A nanobody against an Azohydromonas hemerythrin domain-containing protein

Target, the hemerythrin domain-containing protein from Azohydromonas: MQALLNHQRPERLAVPAIDSLQSLDATHRQVLTHLEQLRELVGLIEAQGASARTRTQAEEIRDFFGGRAREHHQDEEDLVFPVLLEQGDAELTQHVQRLQQDHGWLEQCWLELSPQLATLAAGYSGCDLDQLRQGVELFAELYQDHIALEEGVVFPAARRVFAARRPSRAPLPA

Starting nanobody, numbered sequentially along the chain like the target: QVQLQESGGGLVQAGGSLRLSCAASGNTFGINIMGWYRQAPGKEREFVAAINSGGFARYADSVKGRFTISRDNAKNTVYLQMNSLKPEDTAVYYCASALSGYWGQGTQVTVSS

Co-folded model of the target and the binder:
């Protein structure tokens, strides 16, 4: 079972269930790890300049934030947030709406940072390293705050809702 | 490649309002986040507000509730509506595509008591 899911990239979620929230939590660990790697890469470029190593590290980080991280946000918007919005709780609704806005911010920050990272990691001129560093700190701070709200408030609420609904034996409409 | 031109600054009494505009020209493809920064005499430049291409805004705590950033993507123009102005808001205000490194020349805002 698990090997089949690994073939198709990290688990795109098919149904809202408690196991889906565990997969979302696991992706949060990967995000935090890649955010630290991003900070370290900027520091490495600053201290030692660009190299084949910095180019490879930038490609790996760009693949993650441009792929799996983006898919993770889509899964939250498709499978988690609608269920919480149906609860009619004004405070929870405000939190979900903030998280939806954060996804827009994270995407737009990444779209601007990603080409600059690739340029500087490959040793090309035309981008300012101090500019990239400041943008990376903004992106990381936004992401960390976003994850903290999800894990501290929104995912616990989702776990309670999913447990109360009891999973169906027919989880996907054909 | 991208030029940013601010307008709308001036002298205003405390409690008053101003609306700043920033017109972007040149090849703006790939510029998604626009913002406003300010620098008072003898101080470092500080963040005021930013807006992404989807219209979501972020603000410095010192201006939340008083300032509103907005954008018109068709005109490549970003606005800063500044209400309830205080003498502490006196600064040169810069339009920026901060993540891409483009800056305007600045427009002076002076708030008198």
């Amino acid at each position: 079972m698990q090997a089949l899911l690994n073939h198709q990239r990290p688990e795109r979620l098919a149904v809202p269930a408690i196991d889906s929230l565990q997969s979302l939590d696991a992706t949060h660990r990967q995000v935090l790890t890649h955010l630290e790697q991003l900070r370290e890469l900027v520091g490495l470029i600053e201290a030692q300049g660009a190299s084949a190593r910095t180019r490879t590290q930038a490609e790996e980080i760009r693949d993650f934030f441009g792929g799996r991280a983006r898919e993770h946000h889509q899964d939250e918007e498709d499978l988690v947030f609608p269920v919480l919005l149906e609860q009619g709780d004004a405070e929870l609704t405000q939190h979900v709406q903030r998280l939806q806005q954060d996804h827009g911010w994270l995407e737009q920050c990444w779209l601007e940072l990603s080409p600059q990272l690739a340029t500087l990691a490959a040793g090309y001129s035309g981008c300012d390293l101090d500019q990239l560093r400041q943008g990376v700190e903004l992106f990381a701070e936004l992401y960390q705050d976003h994850i903290a709200l999800e894990e501290g408030v929104v995912f616990p609420a989702a776990r309670r809702v999913f447990a109360a609904r009891r999973p169906s034996r027919a989880p996907l409409p054909a | 490649q991208v030029q940013l031109q601010e307008s709308g600054g001036g002298l205003v009494q405390a409690g008053g309002s101003l609306r700043l505009s920033c017109a972007a020209s040149g090849n703006t493809f790939g510029i998604n986040i626009m913002g406003w920064y300010r620098q008072a005499p003898g101080k470092e430049r500080e963040f005021v507000a930013a807006i992404n291409s989807g219209g979501f805004a972020r603000y410095a705590d010192s201006v939340k509730g008083r300032f509103t950033i907005s954008r018109d993507n068709a005109k490549n123009t970003v606005y800063l509506q500044m209400n309830s102005l205080k003498p502490e808001d006196t600064a040169v205000y810069y339009c920026a595509s901060a993540l891409s490194g483009y800056w305007g020349q600045g427009t002076q805002v002076t708030v008198s008591s």

All structures and binding effects here were computed, and would need experiments to confirm them.

Step 1. Versus the starting design, I33V was predicted to bind worse. In CDR1, I33 had packed against target W105, Q108 and C109, and its backbone had hydrogen-bonded to target E112. The variant could not be placed with confidence. Valine is one carbon shorter, so the patch may have needed isoleucine's full reach. The swap was dropped.

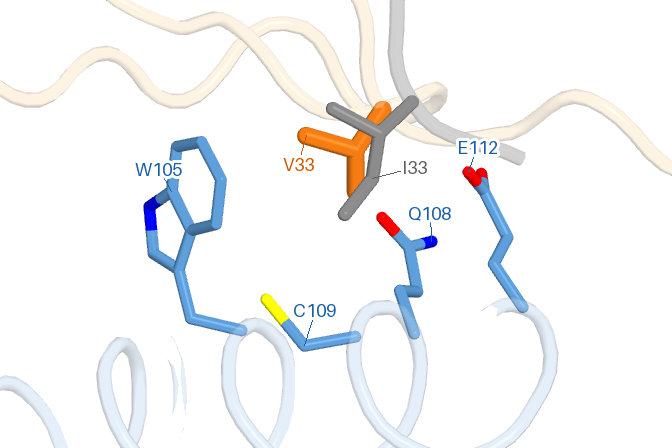
The I33V swap beside target W105, Q108, C109 and E112, with the old side chain gray, the new one orange and the target's residues blue. In every panel, a dashed line is a polar contact in that particular model; only those that persist from model to model count as bonds in the text.

Step 2. Here I33G/A57F/L99I lowered predicted binding and gave no reliable pose. Glycine removed the side chain at 33, phenylalanine added bulk where CDR2 had only grazed target W105, and isoleucine reshaped a CDR3 residue that had rested on target C109, E112 and G135. Lost packing at 33 would agree with step 1, though any of the swaps could have contributed. The starting design remained the current lead.

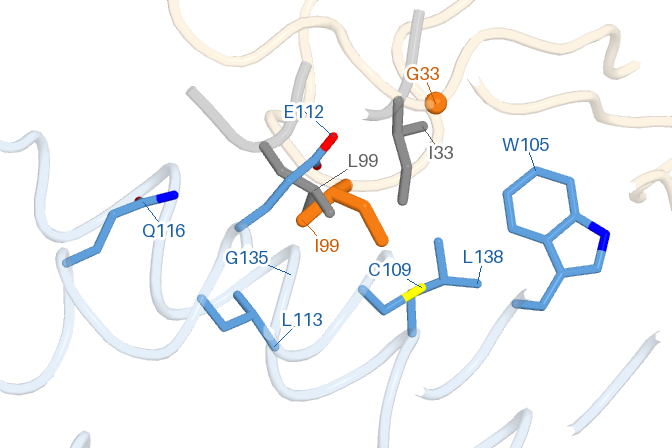
L99I and I33G among target residues including W105, C109, E112 and G135.

Step 3. The binder was changed by G30S/N32I/L99F, and a large predicted enhancement followed. F99 kept leucine's contacts, including a backbone hydrogen bond to target Q116, and also reached target L113. In CDR1, I32 retained asparagine's contacts and added packing on target E112, while position 30 still only brushed that residue. Broader nonpolar coverage of the helix probably helped, but no swap was isolated. All three were carried forward.

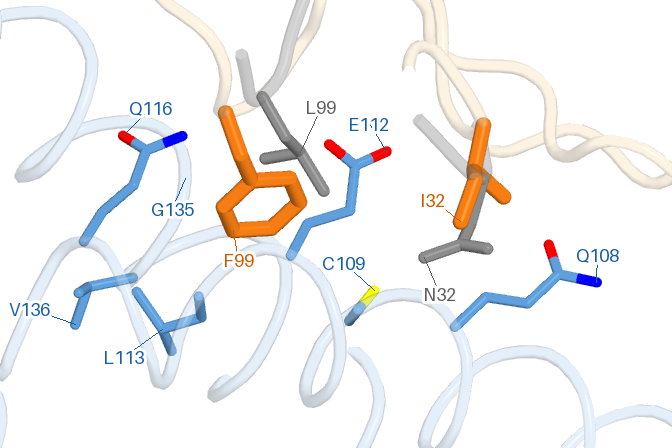
L99F and N32I with target residues including Q108, C109, E112, L113 and Q116.

Step 4. Versus the current lead, F56W/S97A/S100N was predicted to bind far worse. In CDR2, F56 had packed on target Q101 and bonded through its backbone to target W105. In CDR3, the S97 backbone had bonded to target Q131, while S100 was peripheral. The larger ring or the lost serine hydroxyls may have disturbed the loops, but without a trustworthy pose the cause stayed open. None was kept.

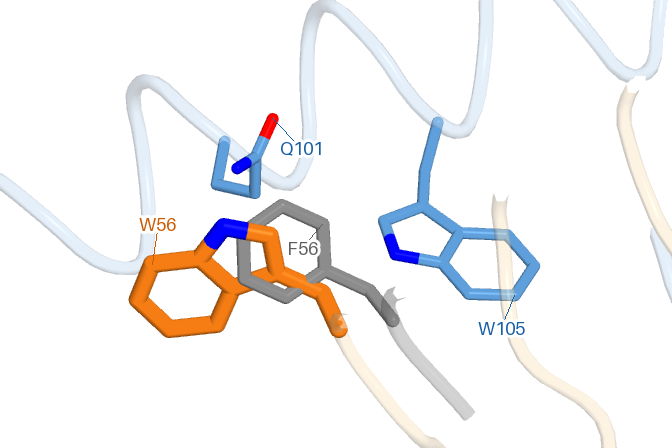
F56W next to target Q101 and W105.

Step 5. Here A98V raised predicted binding. Alanine at this CDR3 position had only skimmed target Q131 and G135, whereas V98 made a backbone hydrogen bond to Q131. Binder R58 also gained packing on target E141. Since the new bond came from the main chain, the small branched side chain probably helped by settling the loop. V98 joined the current lead.

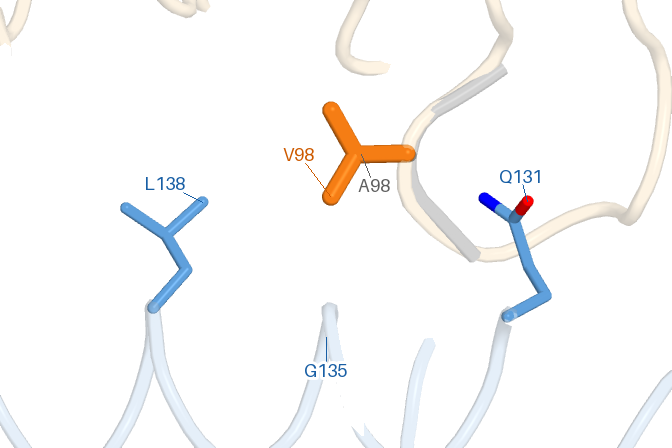
A98V near target Q131, G135 and L138.

Step 6. The binder was changed by F99S, and the predicted result was severe impairment. The phenyl ring had covered target C109, E112, L113 and G135, and with serine no dependable pose emerged. A small polar side chain would leave that largely nonpolar patch unfilled, suggesting that the ring was a main anchor. F99 stayed.

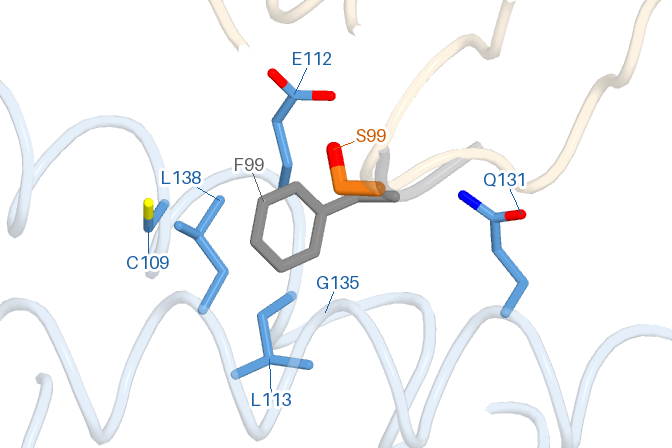
F99S laid onto the earlier design's pose, with target residues including C109, E112, L113 and G135.

Step 7. Versus the current lead, R58H was predicted to bind about equally well. In CDR2, arginine had lain along target L138, E141 and L142 and formed a salt bridge with target D145. Histidine kept the packing and traded the bridge for a hydrogen bond to E141, while binder I33 lost its backbone bond to target E112. The salt bridge therefore appeared replaceable, but R58 was retained.

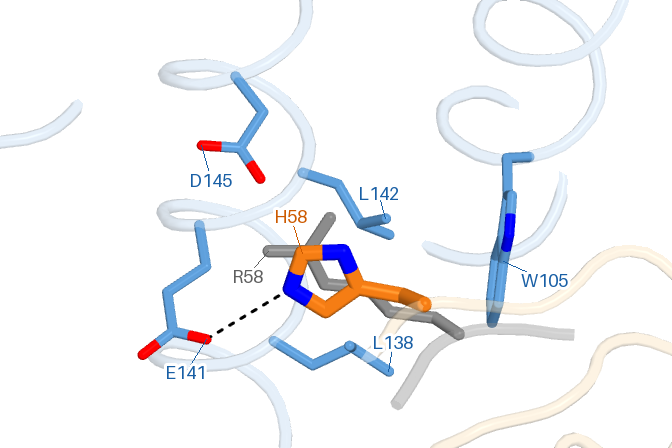
R58H with target W105, L138, E141, L142 and D145.

Step 8. Here I51T lowered predicted binding, although either residue made only glancing contact with target W105. Elsewhere, binder I33 and F99 lost their backbone bonds to target E112 and Q116, and R58 left target L138. V98 gained packing and a backbone bond at target Q134. Position 51 usually faces a nanobody's core, so a smaller, polar residue may have weakened the support under CDR2. The swap was dropped.

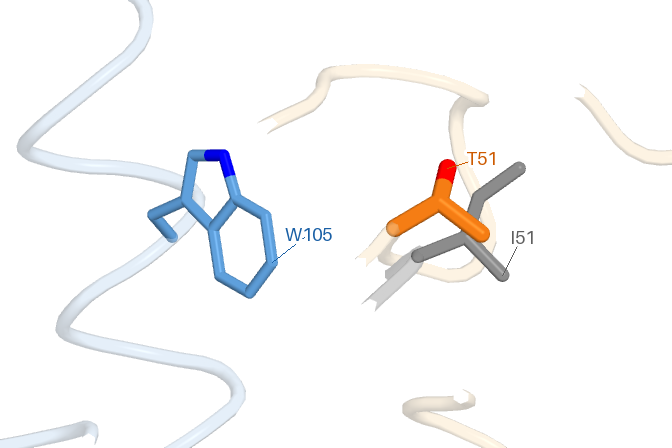
I51T near target W105.

Step 9. The binder was changed by A57I/S100A/G101R, bringing a large predicted impairment and no credible pose. The original residues had all been marginal contacts, A57 with target W105, S100 with target E112 and Q131, and G101 with Q131. Those contacts did not explain the drop. Crowding at 57 or loss of glycine's backbone freedom in CDR3 was possible, and the current lead stood.

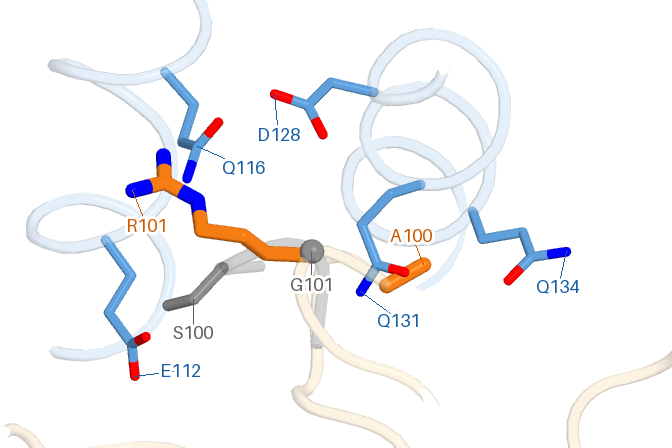
S100A and G101R laid onto the earlier design's pose, with target residues including E112, D128 and Q131.

Step 10. Versus the current lead, V98R was predicted to bind far worse. V98 had supplied a backbone bond to target Q131, and the arginine variant had no convincing placement. With valine favored over both alanine and arginine, the site seemed to suit modest nonpolar bulk and to lack room for a long, charged chain. V98 stayed.

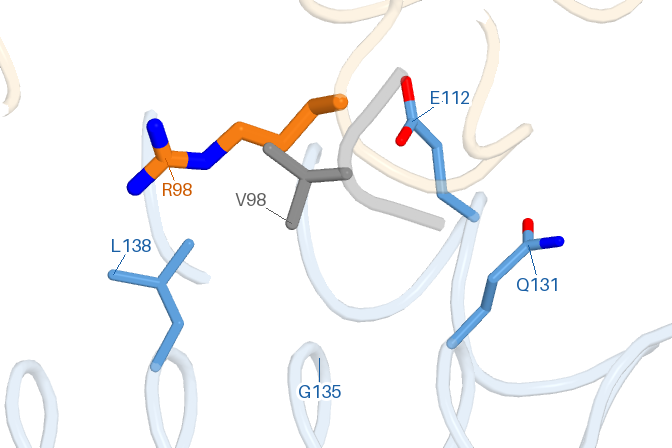
V98R among target E112, Q131, G135 and L138.

Step 11. Here A57P raised predicted binding. Proline, like alanine, hardly touched target W105, but its neighbors engaged that residue, F56 through a backbone bond and R58 by packing. R58 gave up target E141, and F99 lost its backbone bond to target Q116. Proline restricts the main chain and may have held CDR2 in a shape suited to the tryptophan. P57 was carried forward.

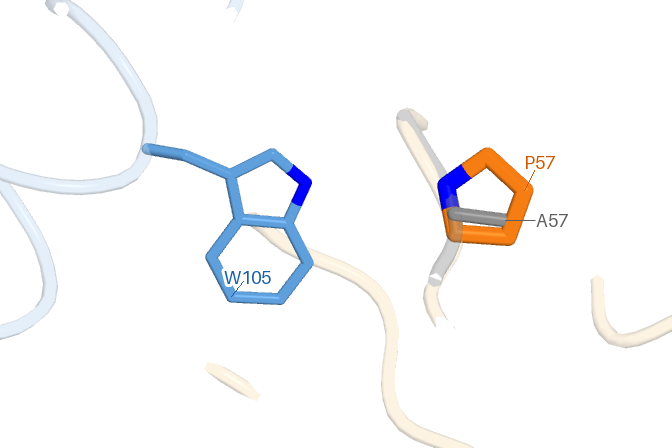
A57P beside target W105.

Step 12. The binder was changed by I31N/F56N/S100L, with no clear net effect predicted. In CDR1, N31 preserved the backbone bond to target Q108. N56 kept the backbone bond to target W105 and packed there instead of on target Q101. L100 stayed peripheral, and binder I32 lost its packing on target E112. The surviving main-chain bonds may explain the tolerance. The current lead was unchanged.

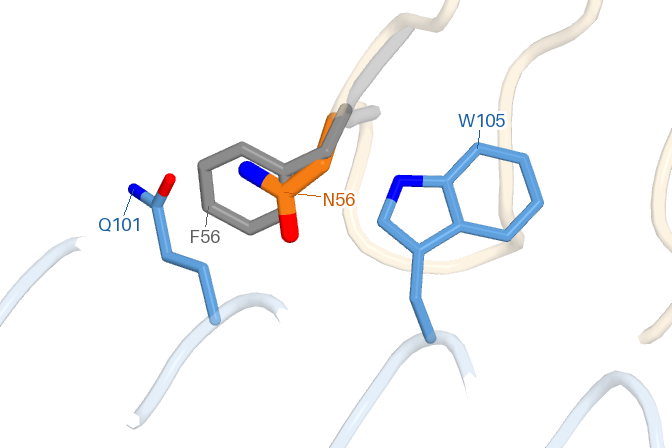
F56N with target Q101 and W105.

Step 13. Versus the current lead, F29I/F56N/S100L was predicted to bind about as well. Neither residue at CDR1 position 29 made lasting target contact. N56 again moved its packing from target Q101 to W105, L100 only skirted the surface, now including target C127, and I32 again left target E112. An aromatic ring at 56 thus seemed dispensable, at least in these combinations. The swaps were not adopted.

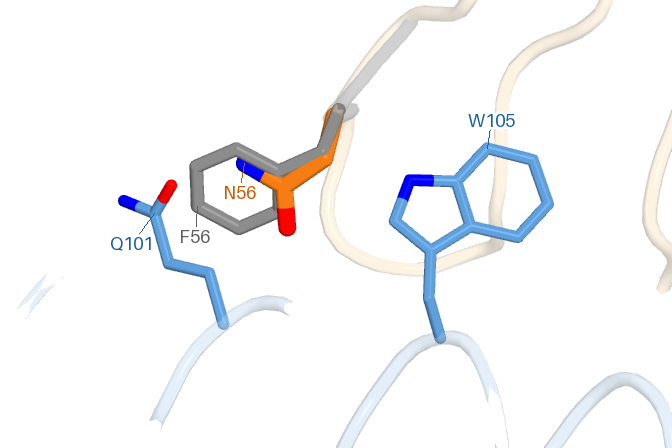
F56N, from the F29I/F56N/S100L variant, beside target Q101 and W105.

Step 14. Here I31V/I32L/I33Q sharply lowered predicted binding and left the pose uncertain. These CDR1 isoleucines had together engaged target W105, Q108, C109 and E112, with I33 packing most widely. Polar glutamine at 33 was a plausible cause, given the setbacks with valine and glycine there, but the other swaps could not be cleared. The isoleucines stayed.

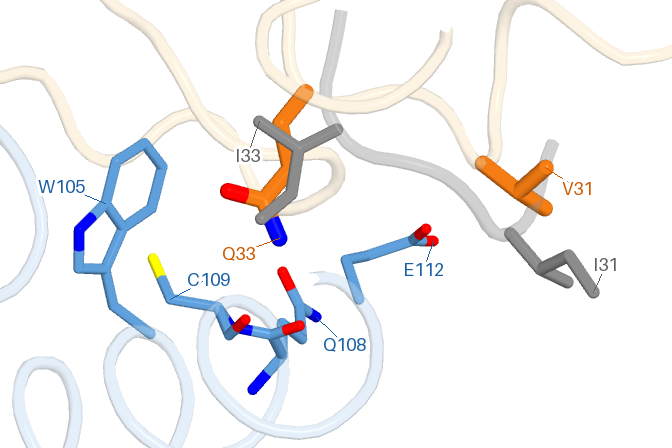
I33Q and I31V with target W105, Q108, C109 and E112.

Step 15. The binder was changed by S97L, and a steep predicted impairment followed. Serine's backbone had bonded to target Q131, whereas leucine made no steady contact. Binder I31 and I33 lost their backbone bonds to target Q108 and E112, and I32 shifted from E112 to Q108. New contacts from binder N52 to Q108 and F99 to target Q116 did not compensate. Bulk at the base of CDR3 probably shifted the whole fit, and S97 was retained.

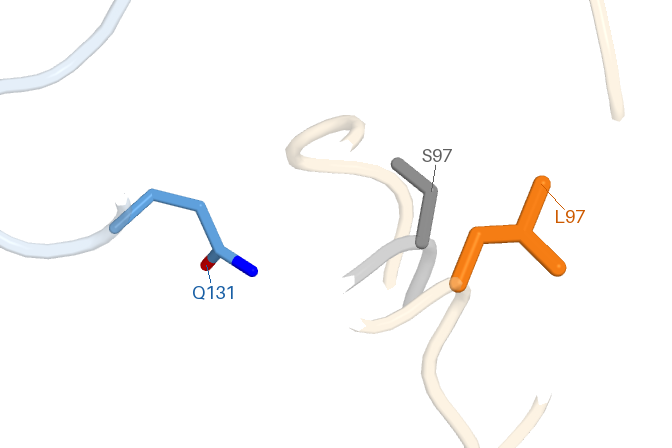
S97L near target Q131.

Step 16. Versus the current lead, I31N alone was predicted to bind about equally well. Both residues bonded to target Q108 through the backbone, so the side chain apparently mattered little. Binder framework residue Y37 lost its packing on target Q134, and binder R58 came near the like-charged target R98, without an evident net cost. I31 stayed.

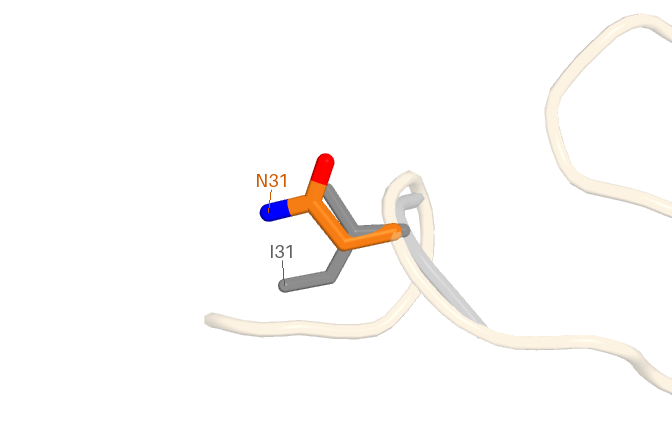
I31N, with no target residue close enough to be drawn.

Step 17. Here S53W lowered predicted binding. In CDR2, serine had hydrogen-bonded to target Q108 through both backbone and hydroxyl, and tryptophan kept only the backbone bond. Binder N52 gained packing on Q108, but I31 lost its bond to it and I33 its packing on target E112. The large ring probably displaced CDR1 as well as removing a useful polar contact. The swap was dropped.

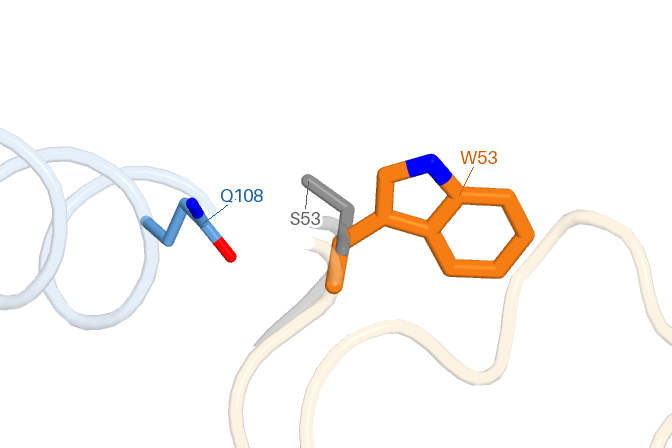
S53W next to target Q108.

The best design overall came from step 11 and carried G30S/N32I/A57P/A98V/L99F. It had a confidently modelled interface and was predicted to bind far better than the start.

Final sequence: QVQLQESGGGLVQAGGSLRLSCAASGNTFSIIIMGWYRQAPGKEREFVAAINSGGFPRYADSVKGRFTISRDNAKNTVYLQMNSLKPEDTAVYYCASVFSGYWGQGTQVTVSS

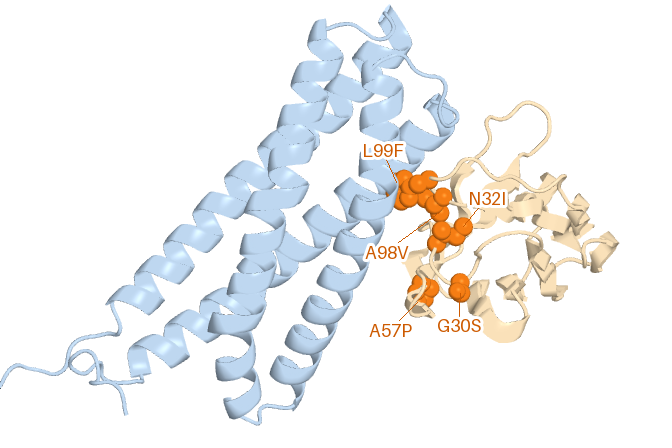
The whole final complex, with the target pale blue, the binder pale orange and the side chains that differ from the start as orange spheres.

The predictions favored nonpolar coverage of the target's helical face. Binder I33 spanned target W105, Q108, C109 and E112, with I32 beside it on E112, while the ring of binder F99 covered target C109, E112, L113 and G135. Around these, they favored a small hydrogen-bonding serine at binder 53 for target Q108, and proline at 57, whose neighbors N52, F56 and R58 engaged target W105. Binder 58 packed along target L138 and L142 and bonded to a nearby acidic residue, as either arginine or histidine.

Target Q131 was best served by a compact CDR3, with S97, V98 and G101 offering backbone bonds and framework W103 adding packing and a hydrogen bond. Binder 31 tolerated asparagine, and 29, 56 and 100 accepted some changes in combination. The predictions argued against shortening I33, putting a small polar residue at 51 or 99, adding a large side chain at 53 or 97, and placing a long, charged one at 98.